Designing a nanobody against a Cyclobacteriaceae ATP-binding protein

The target is an ATP-binding protein from Cyclobacteriaceae bacterium, possibly a single domain of it: MKNSIQISCKRQNLKDVRKFVASNLEQTKLTAVDINALILAVDEVCANVIIHSNKCDENQKLEVFAELKKEEVIFEVIDNGLGYDLRKHEAPNLKDIVKAKRKGGVGLLLVQKIMDEIDFVPYNKGHIIRLVKHI

The starting nanobody, numbered sequentially along its chain: QVQLVESGGGSVQAGGSLRLSCAASGVTDGIDFMGWFRQAPGKQREFVAAIRVGFGVTYYADSVKGRFTITRDNAKNTMYLQMDSLKPEDTAVYYCNALEILRGSGSEEYWGQGTQVTVSS

Backbone model:
Amino acid sequence: MKNSIQISCKRQNLKDVRKFVASNLEQTKLTAVDINALILAVDEVCANVIIHSNKCDENQKLEVFAELKKEEVIFEVIDNGLGYDLRKHEAPNLKDIVKAKRKGGVGLLLVQKIMDEIDFVPYNKGHIIRLVKHI
Amino acid sequence: QVQLVESGGGSVQAGGSLRLSCAASGVTDGIDFMGWFRQAPGKQREFVAAIRVGFGVTYYADSVKGRFTITRDNAKNTMYLQMDSLKPEDTAVYYCNALEILRGSGSEEYWGQGTQVTVSS
């Protein structure tokens, strides 16, 4: 099962991402605790992209993909600047942001604790963030 | 193990249209993105368009939005770029590209040899 959502890069739209994640997990055998943990993890990654991407203004989009497989669920977060990014300034390395210096920092550490795999893959001038949970 | 072969390039007058094709062969079931890049003489290679394989979501550079359309025929493993309202600044070698995301934050990126598009004023 494959679904996606596109939102404007505004924190107020993260509620739609949270609903999207929940709806894609409804048909799984995951507990409510696990479902809530996954919602928090995806929400935190999206919030981090909104805060740190120089492409996140009112005209920019954030895209989230969900794929439900037999033994895992995959969420991918991609900023909508994949084709837009001929920047004069390099984007921050999201992997370093996850590991290093978020004021209040616990949220991104929690993503690392919740997810079984986190992949950061460059493409064009942006990144694809893939989050894998075994089920 | 993925091979990409472009076709459909050529010469056209400004305002005209061309359709590029990219046929993928080999072990293609792991491809996550397919797309088009272009390189004009004396310039760096730039992104044109991409499609997220399996989801059908498309991305375009601002310079081509509304004029170019990327599509994919899953049965043929072939990607197309319909280029309408062509301008002289669209003149470039167009390269087909594919990306496979690997576990452990690895990736494989594949490129075609390129096809020339020339738009005369």

All structures and outcomes here are computed predictions, and none has been measured.

Trial 1. What do D32Q and F55L do to the starting design? The binder's D32, in CDR1, forms a salt bridge with target R130 but lies near the similarly charged E76. Its F55, in CDR2, rests against target K2, N3, F65 and A66. Result: The modelled interaction gets much weaker, and no reliable pose emerges. Losing the charge pair or the ring could be responsible. The starting design remains the incumbent, the best so far.

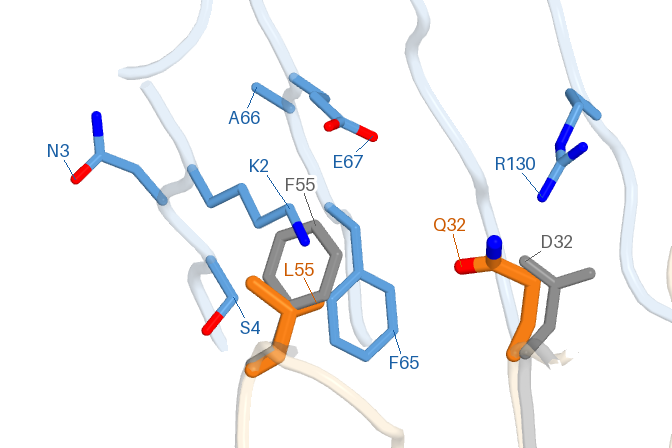
D32Q and F55L overlaid on the earlier pose near target N3, F65 and R130, with old side chains gray, new ones orange and target residues blue. Here and below, any dashes link polar atoms that lie close in one sampled model; the text follows the consensus of the predictions, so the two can differ.

Trial 2. How does the design fare with Y59F and L99F? In CDR2, Y59 hydrogen-bonds to target E63 and touches L82, while L99 in CDR3 contacts only target Y123. Result: This variant is expected to be a stronger binder and becomes the incumbent. F59 lies against target E63 and I78, and F99 reaches V121, Y123 and I128. Broader coverage of that hydrophobic patch probably helps offset the lost contacts, which include the hydrogen bond from binder N97 to target Y123.

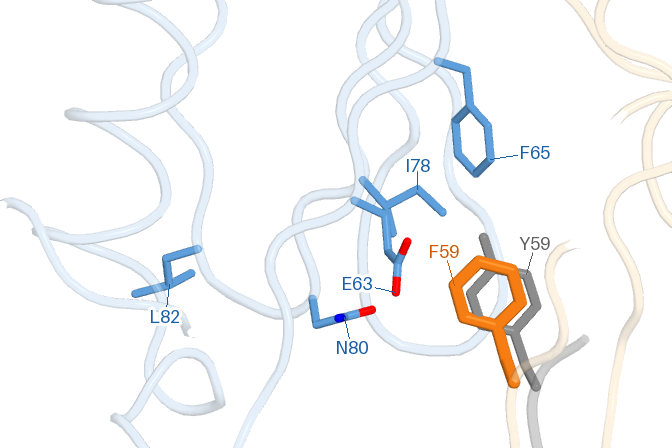
Y59F beside target E63, I78 and L82.

Trial 3. What follows from R52Y together with F99L? The binder's R52, in CDR2, leans on target F65 and pairs with E76, close to the positive R130. F99 covers target V121, Y123 and I128. Result: The modelled interaction gets weaker. The nanobody docks differently, with Y52 against target A37, L40 and L110, and L99 against V98. Giving up both a salt bridge and a ring may leave too little to hold the earlier pose.

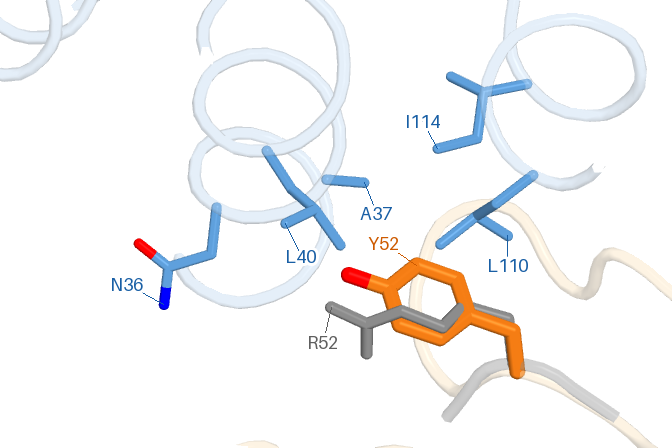
R52Y near target A37, L40 and L110, with the old binder overlaid on the variant's pose.

Trial 4. What happens with F55W and V57Y, two larger side chains in CDR2? F55 meets target K2, N3, F65 and A66, and V57 also touches F65. Result: A much weaker binder is expected, with no dependable placement on the target. Two bulky rings so close together may crowd the surface around target F65.

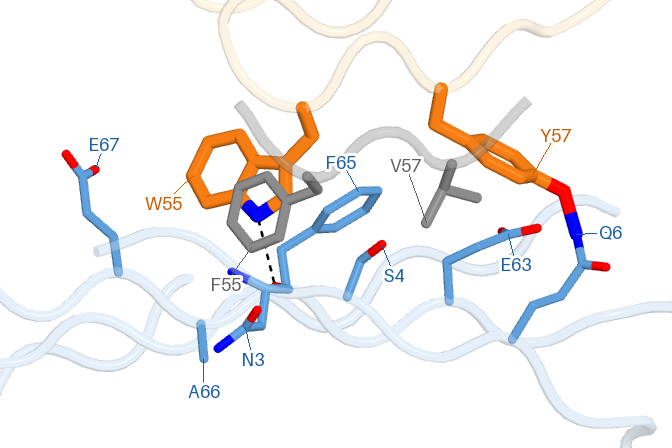
F55W and V57Y near target N3, F65 and E67.

Trial 5. How do the CDR3 substitutions F99H and G106N compare with the incumbent? F99 spans target V121, Y123 and I128, whereas G106 only grazes V121. Result: The modelled interaction gets weaker. H99 keeps Y123 alone, and N106 remains marginal. Binder G104 gains a backbone hydrogen bond to target E117, but binder F59 loses target I78. The smaller, more polar histidine plausibly covers the hydrophobic patch less well.

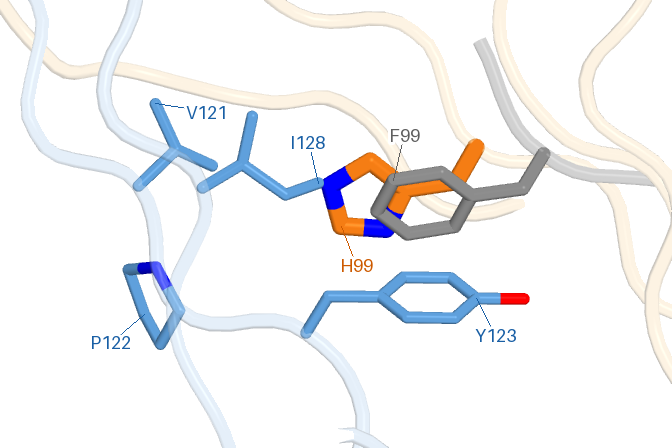
F99H beside target V121, Y123 and I128.

Trial 6. What is the effect of F33T with S105D? F33, in CDR1, sits against target I78, Y123 and I128. S105, in CDR3, makes backbone-mediated hydrogen bonds with target D119 and F120. Result: The variant is expected to bind much more weakly and has no trustworthy pose. Threonine offers little hydrophobic surface, and aspartate would bring a negative charge near target D119, so either could be costly.

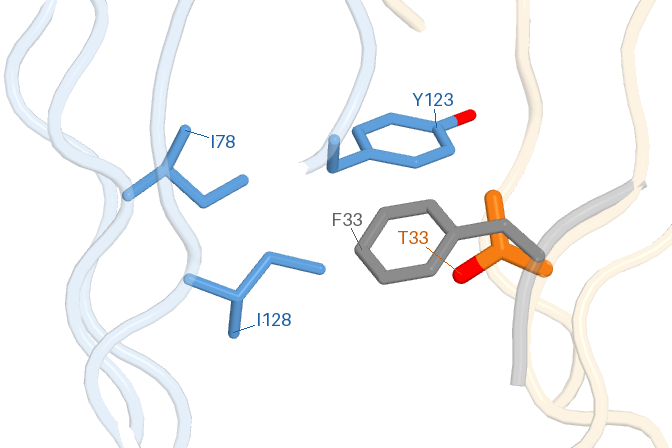
F33T overlaid on the earlier pose near target I78, Y123 and I128.

Trial 7. What if F55W is paired with F99I? F55 contacts target K2, N3, F65 and A66, and F99 contacts V121, Y123 and I128. Result: A weaker binder is expected. W55 trades target A66 for E67 and hydrogen-bonds to the N3 backbone. However, I99 reaches only target Y123, and binder F33 loses target I78. The thinner hydrophobic packing may outweigh the new bond.

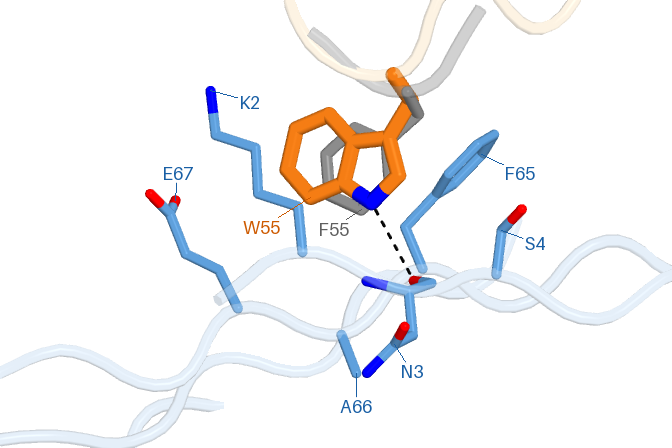
F55W among target K2, N3, F65 and E67.

Trial 8. Each adds a single heavy atom, so what do F99Y and G104A change? F99 lies across target V121, Y123 and I128, and the backbone of G104, in CDR3, hydrogen-bonds to target D119. Result: The modelled interaction gets much weaker. Y99 bonds to the target's P122 backbone and keeps Y123, but leaves V121 and I128. A104 retains its bond. The hydroxyl may draw the ring off its patch, or the methyl may strain the loop, but the contacts hardly explain so large a drop.

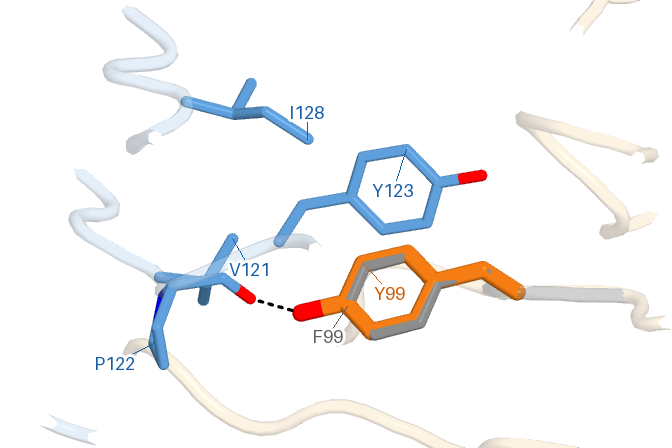
F99Y near target V121, P122 and Y123, with the old binder overlaid on the variant's pose.

Trial 9. Where do F33L and G54S lead? F33 nestles against target I78, Y123 and I128, while G54 in CDR2 just brushes target K2. Result: This is expected to be a much weaker binder, and its pose is uncertain. Leucine may not fill the ring's space, or CDR2 may need a backbone shape that glycine adopts more easily than serine.

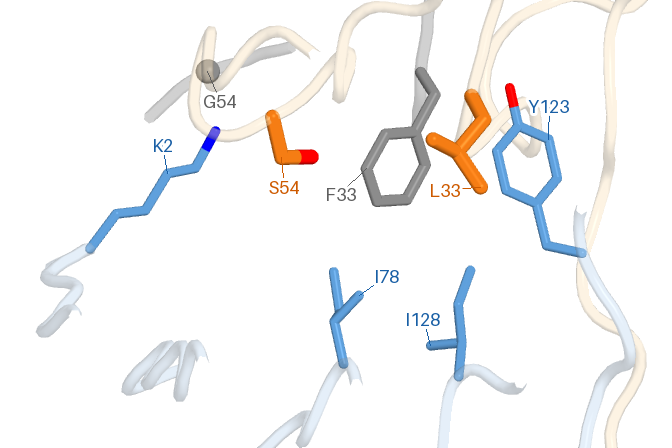
F33L and G54S near target K2, I78, Y123 and I128.

Trial 10. What comes of combining F55W with R103K? F55 touches target K2, N3, F65 and A66. R103, in CDR3, forms salt bridges with target E72 and E117 and lies near the positive K69. Result: The modelled interaction gets weaker. W55 adds target E67 and a hydrogen bond to the N3 backbone, while K103 pairs only with E117. Binder S105 gains packing with target F120, and binder F59 loses target I78. The losses may matter, but neither substitution can be singled out.

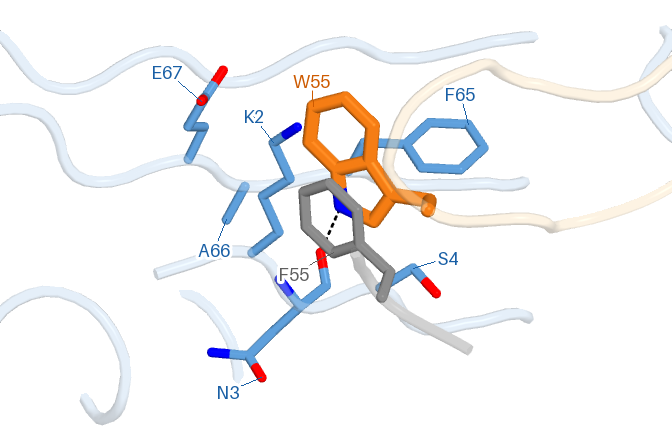
F55W beside target N3, F65, A66 and E67.

Trial 11. What happens when R103N and S105K move a positive charge along CDR3? R103 pairs with target E72 and E117, and S105 hydrogen-bonds with target D119 and F120. Result: The variant is expected to be a weaker binder. N103 hydrogen-bonds to target R130, and K105 scarcely reaches D119. Binder N97 and I101 gain contacts, but these apparently do not replace the lost salt bridges and hydrogen bonds. Trial 2's design is still the incumbent.

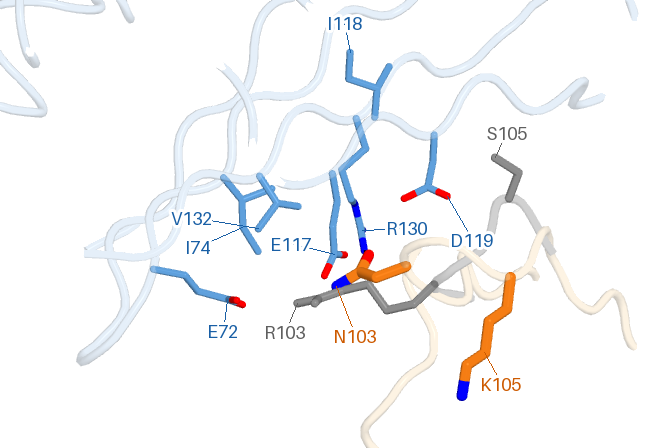
R103N and S105K near target E72, E117, D119 and R130.

Trial 12. How does the incumbent respond to F55I and S105N? F55 rests on target K2, N3, F65 and A66, and S105 bonds with target D119 and F120. Result: The modelled interaction gets stronger, and both substitutions carry forward. I55 contacts target N3, F65 and E67, and N105 preserves both hydrogen bonds. Elsewhere, binder R52 gains a salt bridge to target E67, and binder F33 shifts from target Y123 to F65, while binder R103 loses target E72. The compact, branched isoleucine may let CDR2 settle more favorably, though asparagine could share the credit.

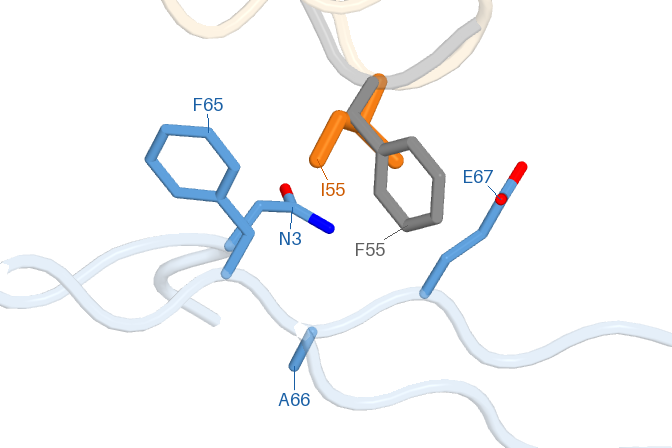
F55I near target N3, F65 and E67, with the old binder overlaid on the variant's pose.

Trial 13. What do E100R and R103K do in CDR3? E100 has no consistent contact with the target, and R103 now pairs only with target E117. Result: A stronger binder is expected, so this becomes the incumbent. K103 keeps the salt bridge, and R100 likewise finds no steady partner. The contacts do not explain the gain, although added positive charge may suit the acidic area around target E117 and D119. R103K also appeared in trial 10's weaker prediction, with a different partner and when arginine had a second bridge to lose.

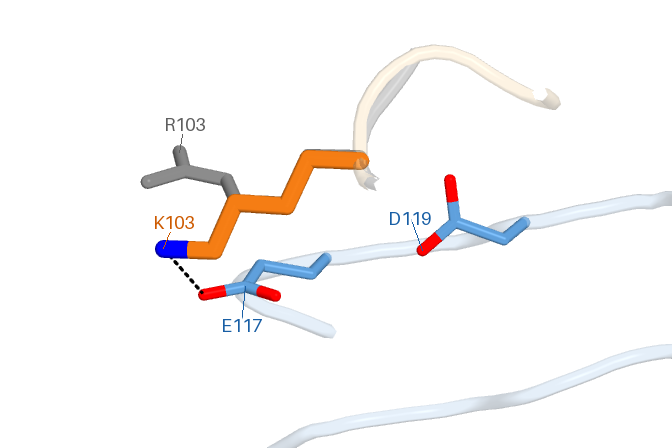
R103K beside target E117 and D119.

Trial 14. What about F33L alongside G104D? F33 now contacts target F65, I78 and I128, and the G104 backbone bonds to target D119. Result: The modelled interaction gets much weaker, without a credible pose. Aspartate could be repelled by target D119, and the ring at binder position 33 is again missing.

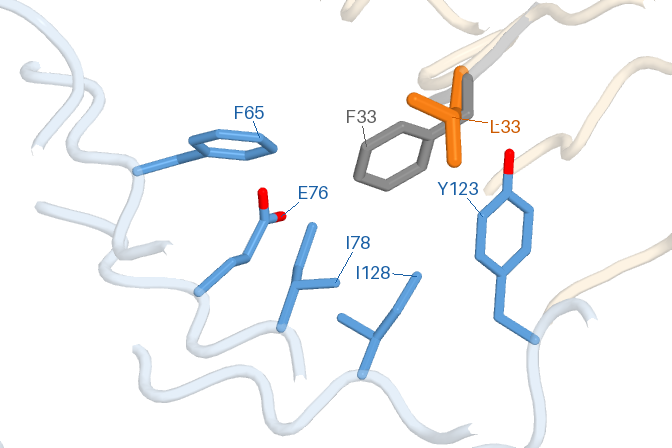
F33L overlaid on the earlier pose near target F65, I78 and I128.

Trial 15. How do G54M and N105F fare? G54 only skims target E67, while N105 hydrogen-bonds with target D119 and F120. Result: The expectation is a much weaker binder, with no well-defined docking position. Phenylalanine has no polar side-chain group to offer the target's strand, and methionine may disturb the shape of CDR2.

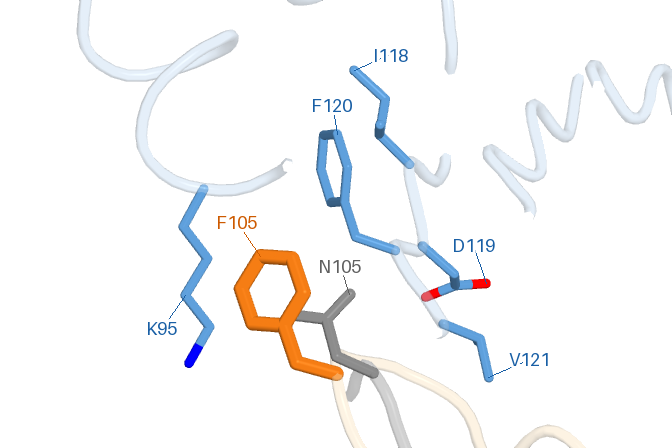
N105F near target D119, F120 and V121.

Trial 16. What follows when I55T and I101G replace two isoleucines? I55 touches target N3, F65 and E67. I101, in CDR3, lies among target D119, V121, I128 and R130. Result: The modelled interaction becomes much weaker, and the pose is unresolved. Both substitutions remove hydrophobic surface, and glycine probably leaves a gap and loosens the loop.

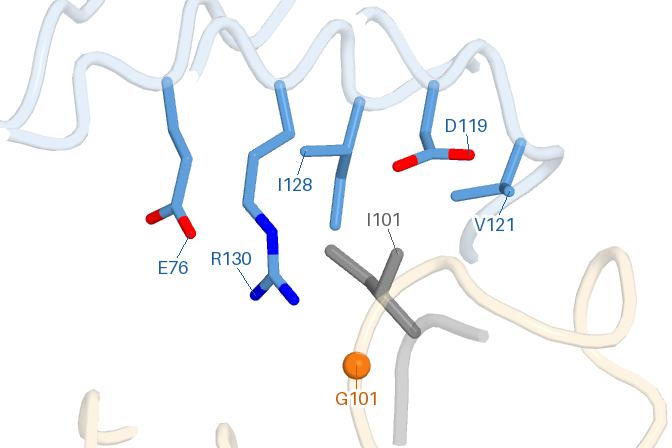
I101G overlaid on the earlier pose near target V121, I128 and R130.

Trial 17. What do F59I and I101D bring? In the incumbent, F59 contacts target F65 and Y123, and I101 contacts D119, V121, I128 and R130. Result: This variant is expected to be a much weaker binder and yields no convincing pose. Although aspartate might pair with target R130, it would sit near D119 and hydrophobic side chains. Losing the F59 ring may add to the cost.

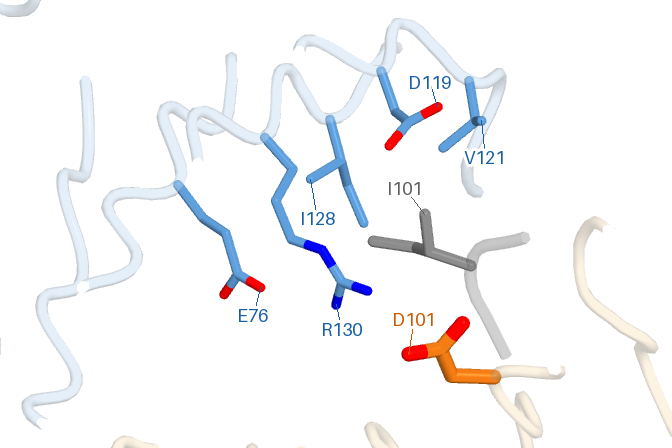
I101D overlaid on the earlier pose near target D119, I128 and R130.

The best design overall comes from trial 13 and carries F55I, Y59F, L99F, E100R, R103K and N105 in place of serine (S105N). It has a confidently modelled interface and is expected to be a much stronger binder than the start.

Its sequence is: QVQLVESGGGSVQAGGSLRLSCAASGVTDGIDFMGWFRQAPGKQREFVAAIRVGIGVTFYADSVKGRFTITRDNAKNTMYLQMDSLKPEDTAVYYCNAFRILKGNGSEEYWGQGTQVTVSS

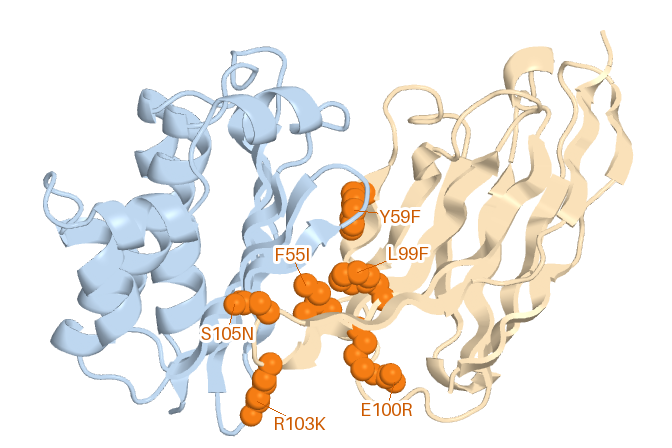
The final complex, with the target pale blue, the binder pale orange and side chains that differ from the start as orange spheres.

What does this target want from a binder? Because substitutions always come in pairs, preferences at single positions are inferences. The predictions favor hydrophobic coverage of the strand surface formed by target F65, I78, V121, Y123 and I128. Phenylalanines at binder positions 33, 59 and 99 supply it, together with I101, while compact I55 and V57 fit around target N3 and F65.

Around this core, the predictions favor complementary charges: binder D32 for target R130, binder R52 for target E67 and E76, and a positive residue at binder 103 for target E117. Binder R100 may help indirectly. Along target D119 and F120, they favor glycine at binder 104 and a small, neutral, polar residue at 105, which preserve the backbone hydrogen bonds.

The predictions argue against shrinking F33 or I101, replacing F99, putting tryptophan at 55, giving either G54 or G104 a side chain, and placing acidic residues near target D119.